Side-chain changes in a minibinder against a Sphingomonadaceae helix-turn-helix regulator

The site on this helix-turn-helix transcriptional regulator from Sphingomonadaceae mixes oily and charged chemistry. Aromatic and aliphatic side chains lie among carboxylates along a helical surface, so a binder has to cover nonpolar patches without stranding the polar groups beside them. All structures and outcomes here are model predictions, and none has been checked by experiment.

Target sequence: MNKVADFDKNAIFAEEALVVDVQIFLNTLMHEKGVSRSDLAKAMGVSRARISQLFSDECTNLTVRLFARAAYALGEKVELDCDHFRLVRERSLSKAMGKAENVWPLWKHVEEEGDKELDVYHDKLLVFLGCEEMEVAA

Starting binder, 71 residues: GKIIITKTEQAEIDERLMQFFRDEVMREIAARGYGSVSNEEVLQIARQARKKTLDILKFIMERTVVVDDNQ

Computed backbone of the complex, before any changes:
């Protein structure tokens, strides 16, 4: 298959998927919070027609700024994420959890015995939890 | 009365709606043949799938009330 043709179709699919994801996101927040489209329009200082257009199957004017304003009016600050960043965080969490299991007696001692051995275990824990920094040195 | 769902259940519904959208687009592309579909056809297929997805969401929202998971 032509790599350029595959890119265009896959990009269109990704673009439209993100639009519907945003529309679901905003609809769900409105539903949970009991906010009508008229309420949202008033909060944003735009017409009801503009809000209806935002949620239409023919939505072509969705901008990052408009999305951010709609979410903010609903009390939310949106953050970006993607598969790459999610996978990076999942790897880091798995390393921390694995290292947390390896330091399980350390955490139990901290809760039960106070500060007596904290400095020793704390340094060891920093090495395990910051493994990328110490691992590179090895 | 309306059906009571939790915020967790609403999140699961939203995930299913996105999967429905993806499945509907892929079903329509497969029906036409991937190599035979144009960029414009993909866009139109996606917009029709979006209409169906949003209609389902509207149907659900009209029949539900969302509550906290511990309420």
């Amino acid at each position: 298959m032509n790599k350029v043709a595959d890119f265009d179709k896959n990009a269109i699919f990704a673009e439209e998927a993100l639009v519907v994801d945003v529309q679901i996101f905003l609809n769900t927040l409105m539903h949970e919070k009991g906010v009508s489209r008229s309420d949202l329009a008033k909060a944003m200082g735009v017409s009801r027609a503009r809000i209806s257009q935002l949620f239409s199957d023919e939505c072509t004017n969705l901008t990052v700024r408009l999305f951010a304003r709609a979410a903010y009016a609903l009390g939310e600050k949106v953050e970006l994420d993607c598969d790459h960043f999610r996978l990076v965080r999942e790897r880091s969490l798995s390393k921390a959890m694995g290292k947390a299991e390896n330091v399980w007696p350390l955490w139990k001692h901290v809760e039960e015995e106070g500060d007596k051995e904290l400095d020793v275990y704390h340094d060891k824990l920093l090495v395990f939890l910051g493994c990328e920094e110490m691992e590179v040195a090895a | 009365g309306k059906i009571i769902i939790t915020k967790t259940e609403q999140a699961e519904i939203d995930e299913r709606l996105m999967q429905f959208f993806r499945d509907e687009v892929m079903r329509e592309i497969a029906a036409r043949g991937y190599g035979s579909v144009s960029n414009e056809e993909v866009l139109q297929i996606a917009r029709q799938a979006r209409k169906k997805t949003l209609d389902i969401l509207k149907f659900i929202m009209e029949r539900t009330v969302v509550v906290d998971d511990n309420q």

The binder lays two helices across the site, with further contacts from the connecting loop and a short strand. Each variant is made from, and compared with, the best design so far, called the working design.

L54F is computed to be unfavorable. In the binder's second helix, Leu54 rests against target Val20 and Gln23, whereas phenylalanine meets Gln23 and Ile24. The pose shifts, and binder Arg50 gives up its salt bridge with target Glu16 for other partners. The ring may be too bulky for the original arrangement, and the starting design stays.

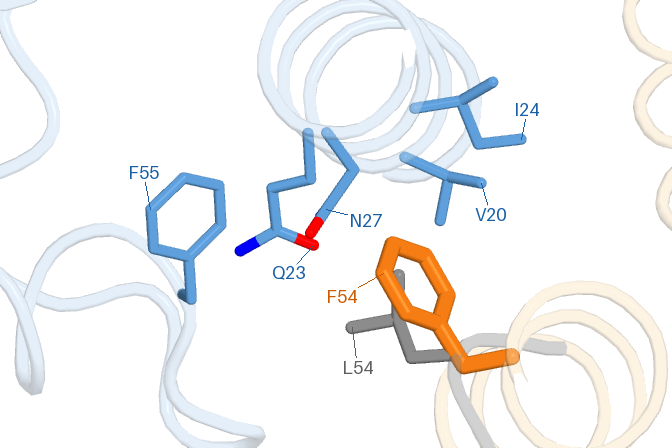
L54F near target Val20, Gln23 and Ile24, with the old side chain gray, the new one orange and target residues blue. Throughout, dashed lines are the polar contacts of just the one model drawn; some don't hold up in repeat predictions, and the text doesn't count them.

F21W is predicted to be helpful. In the first helix, tryptophan lies against the same target residues as phenylalanine: Phe13, Glu16, Ala17 and Val20. Its larger ring plausibly covers this mostly nonpolar patch more fully, although binder Leu54 loses contact with target Val20. This variant becomes the working design.

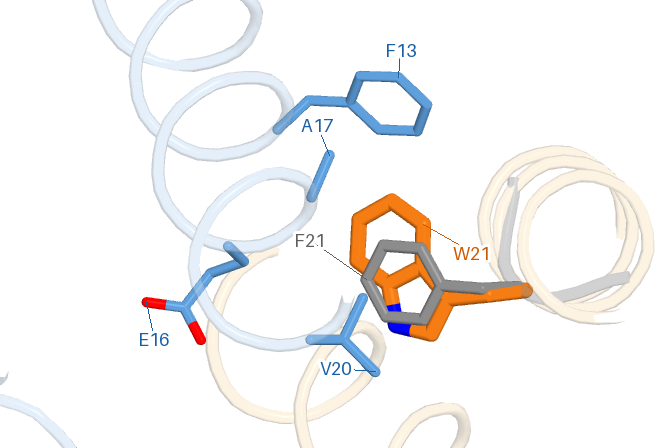
F21W with target Phe13, Glu16, Ala17 and Val20, the old binder overlaid on the new pose.

I4P/W21F/M61N is computed to be strongly unfavorable. It restores the smaller ring at binder position 21, and Asn61 keeps target His31 but loses Asn27, which methionine reached. Binder position 4 has no persistent target contact, though proline could disturb its strand. The blame cannot be divided among these changes.

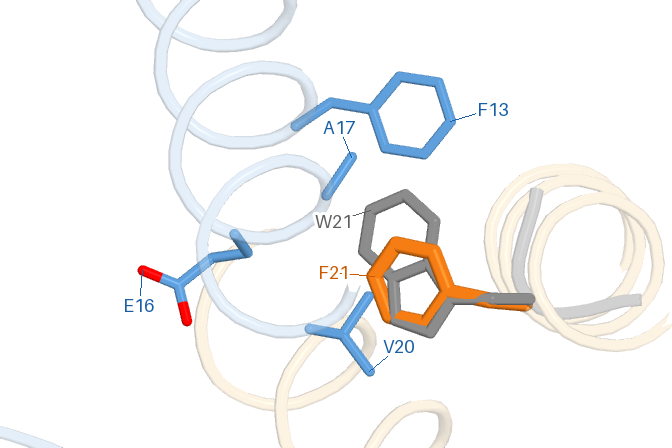
W21F beside target Phe13, Glu16, Ala17 and Val20.

R47N/L54Q/I56V is predicted to be very harmful. Binder Asn47 cannot keep arginine's salt bridges to target Glu16 and Glu58, while Gln54 replaces packing on target Gln23 with a hydrogen bond. Binder position 56 holds no lasting contact either way. The binder moves and loses some contacts with target Lys9 and Ile12, so the new bond appears insufficient compensation.

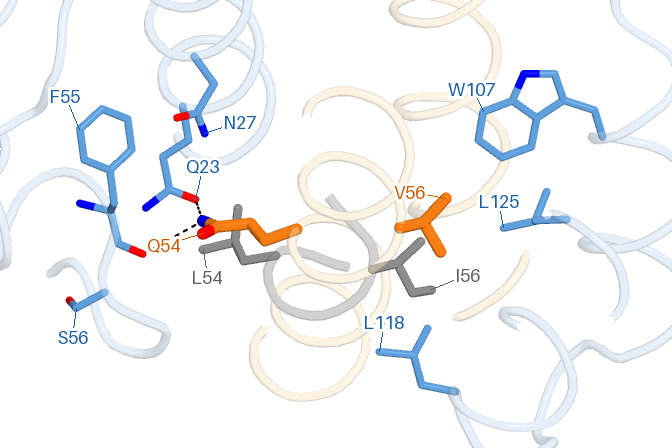
L54Q and I56V with target Gln23, Asn27, Phe55 and Ser56.

D14H/L57Q/M61L is computed to be favorable. Binder Asp14 bonded to target Thr28; histidine instead hydrogen-bonds to Asp21 and lies against Ile24 and Phe25. Binder Gln57 retains leucine's packing on target Ile24 and Asn27, adding hydrogen bonds to Asn27, Thr28 and the Ile24 backbone. Leu61 keeps methionine's partners. In the shifted pose, binder Lys7 also pairs with target Glu32, and binder Leu17 reaches Ile24. Better polar matching is a likely explanation, though no single change can be credited. All three enter the working design.

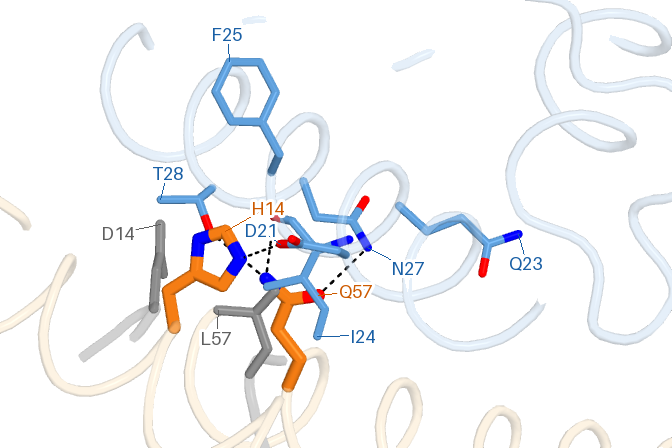
L57Q and D14H among target Asp21, Ile24, Phe25, Asn27 and Thr28.

K7S/R16G/Y34E is predicted to be harmful. Binder Ser7 offers target Glu32 a hydrogen bond in place of lysine's salt bridge, and Gly16 abandons arginine's contact with target Phe128. Binder loop position 34 makes no stable contact before or after, but nearby Val37 stops packing against target Lys9. Any of these losses might contribute.

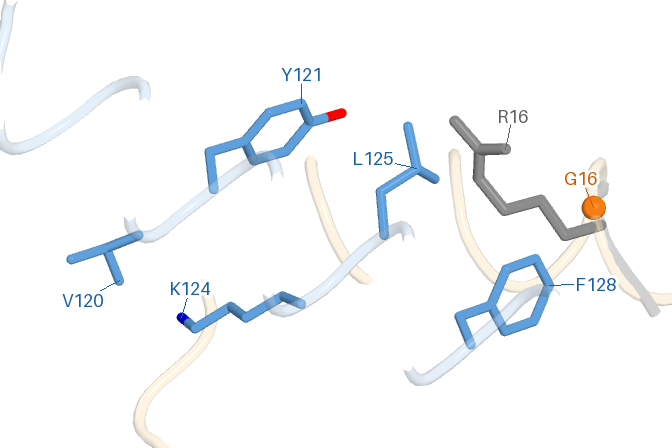
R16G near target Lys124, Leu125 and Phe128.

W21I proves strongly unfavorable in the computation. Isoleucine retains target Val20 but no longer reaches Phe13, Glu16 or Ala17. The pose changes, separating binder Met18 from target Ile24 and binder Met26 from target Phe13. A compact branched side chain apparently cannot replace the broad ring, so Trp21 stays.

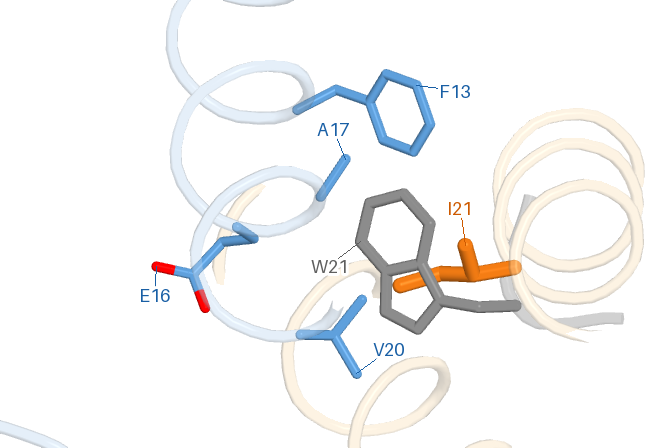
W21I with target Phe13, Glu16, Ala17 and Val20.

For L43N, the prediction is unfavorable. Early in the binder's second helix, leucine spans target Ile12 and Glu16; asparagine touches only Ile12, and the binder shifts. An amide is probably a poorer partner for the hydrocarbon parts of these residues.

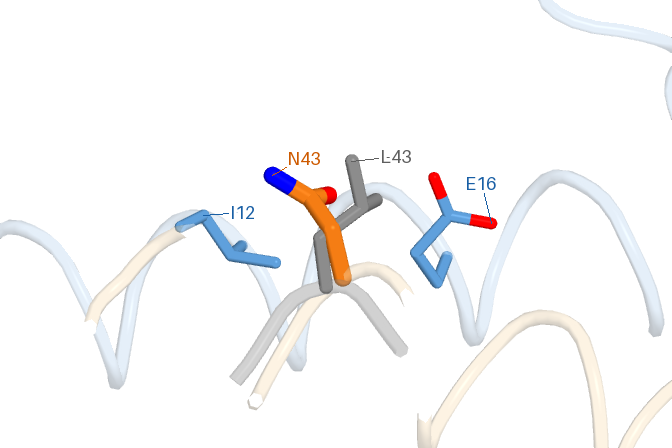
L43N next to target Ile12 and Glu16.

W21Y/V25A/L54M is predicted to do substantial harm. Binder Tyr21 keeps tryptophan's partners except target Glu16, the smaller Ala25 still touches target Phe13, and Met54 extends from target Gln23 to Ile24. As the pose moves, binder Asn39 loses its hydrogen bond to target Lys9, and binder Arg50 its salt bridge to Glu16. Thinner coverage around Phe13 is one possible cause.

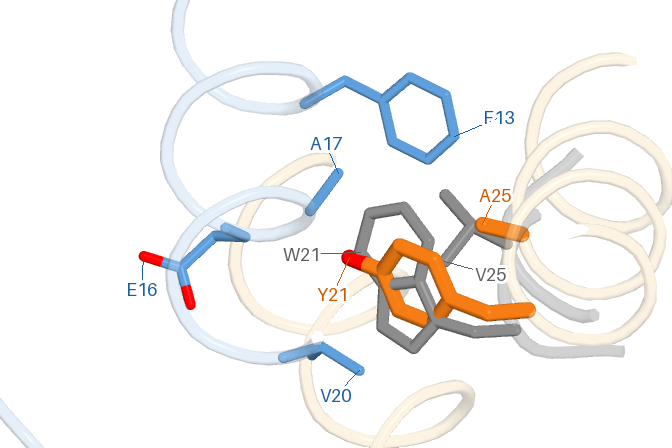
W21Y and V25A facing target Phe13, Glu16, Ala17 and Val20.

R16G/M18R/Q57L is computed to be highly unfavorable. Binder Met18 covered target Ala17, Val20, Asp21 and Ile24, whereas arginine engages only Asp21, forming a salt bridge. Binder His14 loses its bond to that aspartate, perhaps through competition. Leu57 keeps the packing but none of glutamine's hydrogen bonds, Gly16 leaves target Phe128, and the pose shifts. The new ion pair seems a poor exchange for these combined losses.

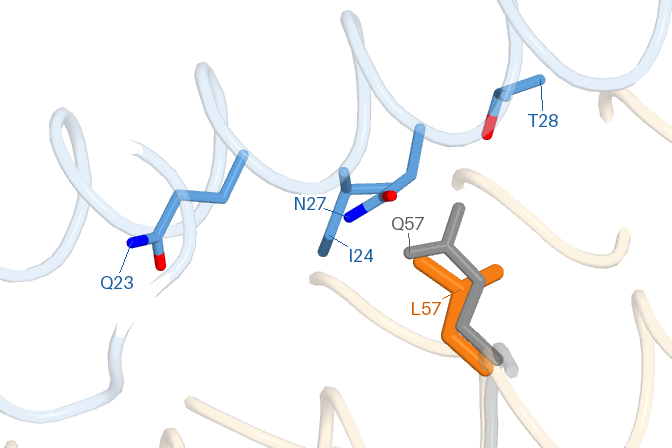
Q57L beside target Ile24, Asn27 and Thr28.

The loop change S38F is predicted to be harmful. Both serine and phenylalanine only graze target Lys9, but the pose moves, costing binder Val37 its packing and binder Asn39 its hydrogen bond with that lysine. The ring may disturb the loop while gaining little itself.

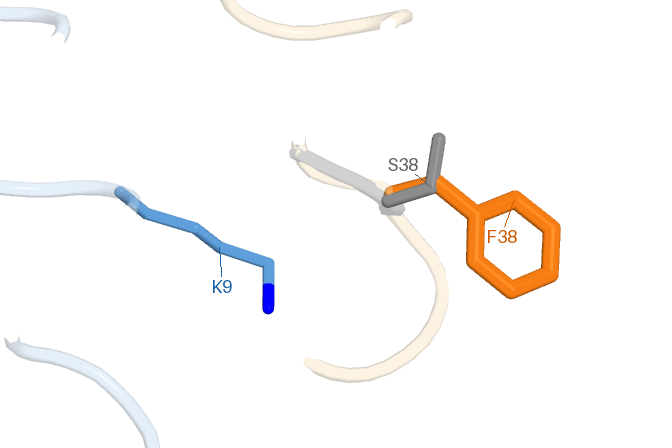
S38F near target Lys9.

R16G alone is predicted to be harmless, with no clear gain, and is not kept. The binder loses its contact with target Phe128, and glycine merely brushes target Trp107. That contact therefore looks dispensable, suggesting that the earlier variants containing R16G suffered mainly from their other changes.

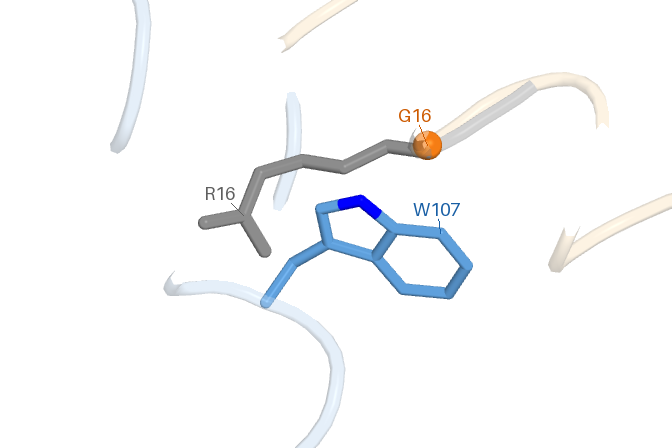
R16G near target Trp107, the old binder overlaid on the new pose.

R47K is computed to be neutral. In the working design, binder Arg47 now only skims target Glu16, Asp57 and Glu58, and lysine skims Glu16 in a shifted pose. Both supply positive charge near an acidic patch, which may explain their equivalence. Arginine is retained.

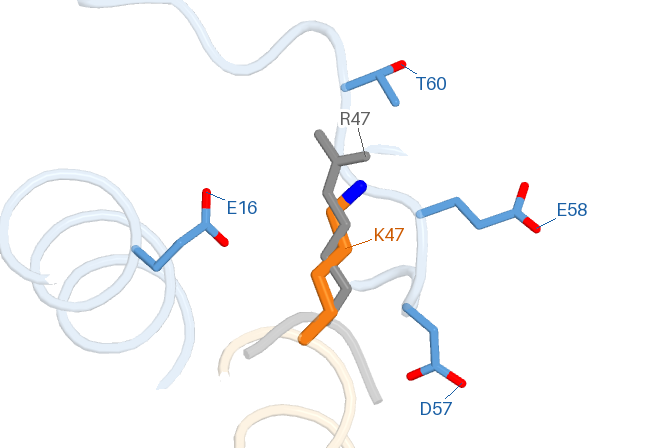
R47K with target Glu16, Asp57 and Glu58.

R47E/L54F/L61A is predicted to be severely harmful. No reliable complex emerges, so new contacts cannot be assigned. The variant puts negative charge near the target's acidic patch, repeats the unfavorable phenylalanine at binder position 54, and trims the leucine that covered target Asn27 and His31. Each is a plausible liability.

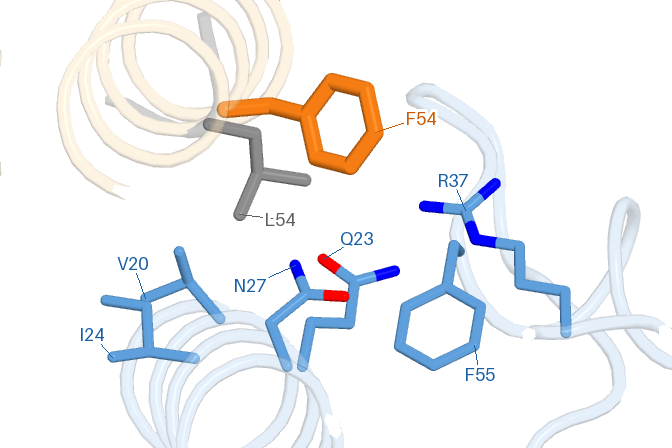
L54F near target Val20, Gln23 and Ile24, the variant overlaid on the working design's pose.

With E12W/M18H/V25I, the computed effect is strongly unfavorable, and the binder's placement is uncertain. Binder Glu12 had no regular target partner, but Met18 lay across the target surface from Ala17 to Ile24, and Val25 touched target Phe13. A polar ring and a larger branched side chain may fit these places poorly, though their separate effects are unknown.

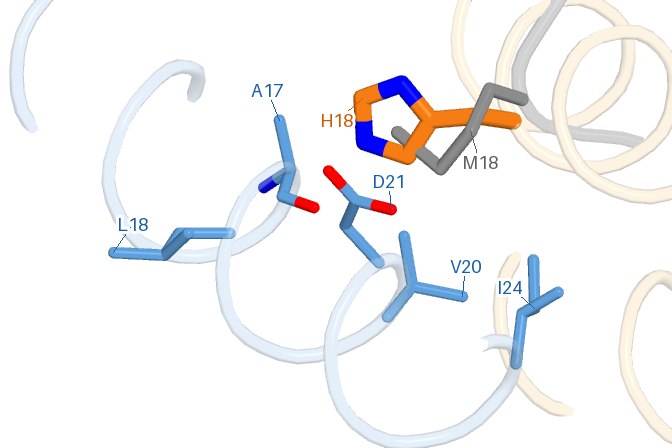
M18H near target Ala17, Val20, Asp21 and Ile24, the variant overlaid on the working design's pose.

V66N is computed to be unfavorable. On the binder's closing strand, asparagine keeps valine's contact with target Glu32 and adds a hydrogen bond. However, binder Lys7 stops packing on Glu32, and binder Thr64 loses a hydrogen bond to target His31. Valine's preference for strands may help hold these neighbors in place.

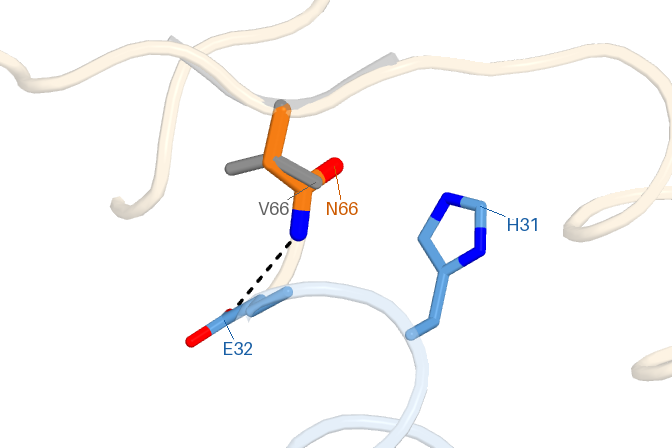
V66N with target His31 and Glu32, the old binder overlaid on the new pose.

I3V/R16M/V65I is predicted to be harmless but brings no advantage, leaving the working design unchanged. Binder position 3 stays clear of the target, Met16 drops the contact with target Phe128, and Ile65 loses valine's marginal touch on target His31. Binder Met26 also leaves target Phe13. These contacts appear peripheral.

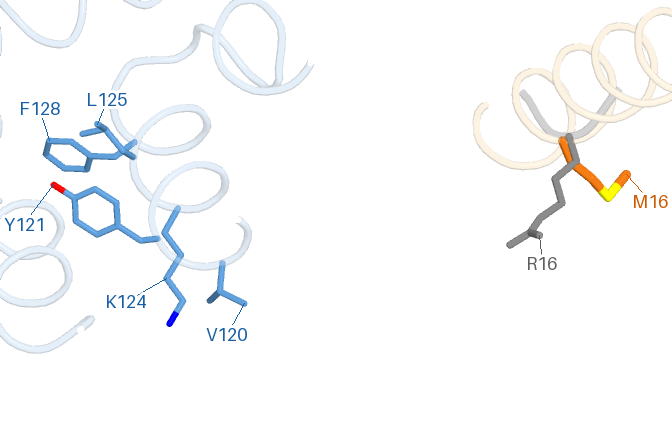
R16M near target Lys124, Leu125 and Phe128.

Q10E/R16K/R50E is computed to be very unfavorable and yields no trustworthy pose. Binder Arg50 formed a salt bridge with target Glu16, lay against Val20 and Asp57, and bonded to the Asp57 backbone. Glutamate there would face like charges, making it the leading suspect, since binder position 16 has tolerated other changes. A cost from Q10E, beside target Thr28, cannot be excluded.

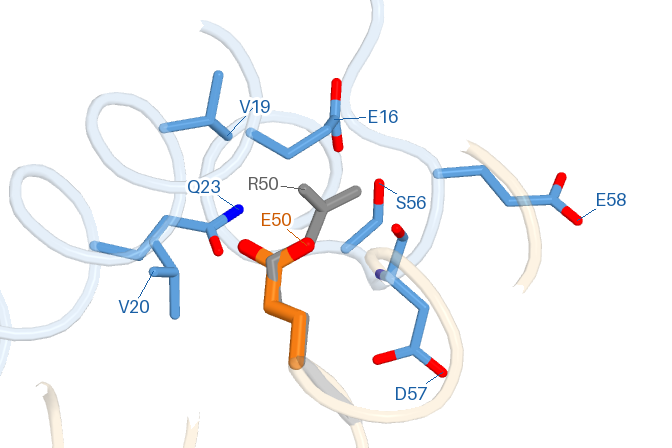
R50E near target Glu16, Val20 and Asp57, the variant overlaid on the working design's pose.

The best design overall carries D14H/F21W/L57Q/M61L. It is computed to be far more favorable than the start, with a confidently modelled interface.

Final binder: GKIIITKTEQAEIHERLMQFWRDEVMREIAARGYGSVSNEEVLQIARQARKKTLDIQKFILERTVVVDDNQ

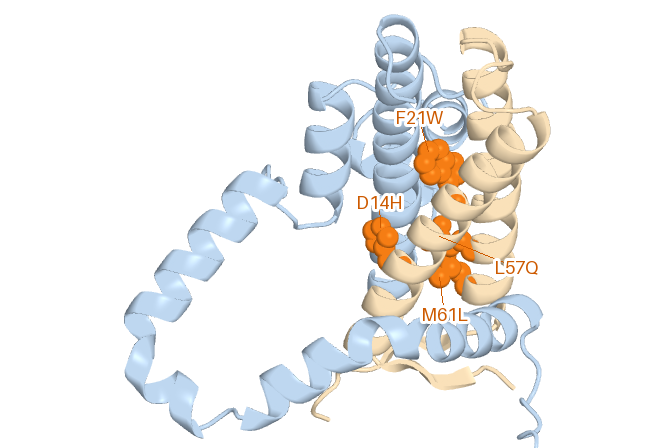
The final complex, with the target pale blue, the binder pale orange and side chains that differ from the start as orange spheres.

For this target, the predictions favor a broad aromatic at binder position 21, with tryptophan the best tried, over target Phe13, Glu16, Ala17 and Val20. Around it they favor nonpolar side chains: leucine at binder positions 43 and 54 and, on evidence from combined changes, Met18 and Val25. Farther along, binder His14 and Gln57 combine packing with hydrogen bonds to target Asp21, Asn27 and Thr28, and are favored as a set with Leu61. Positive charge appears to suit the acidic edges, with binder Arg50 at target Glu16 and binder Lys7 at target Glu32. Binder position 16 is permissive, and position 47 accepts arginine or lysine.

The predictions disfavor a smaller side chain at binder position 21, phenylalanine at 38 or 54, asparagine at 43 or 66, and probably negative charge facing target Glu16 and Asp57. They also caution against adding a hydrogen bond or salt bridge at the expense of the contacts around it.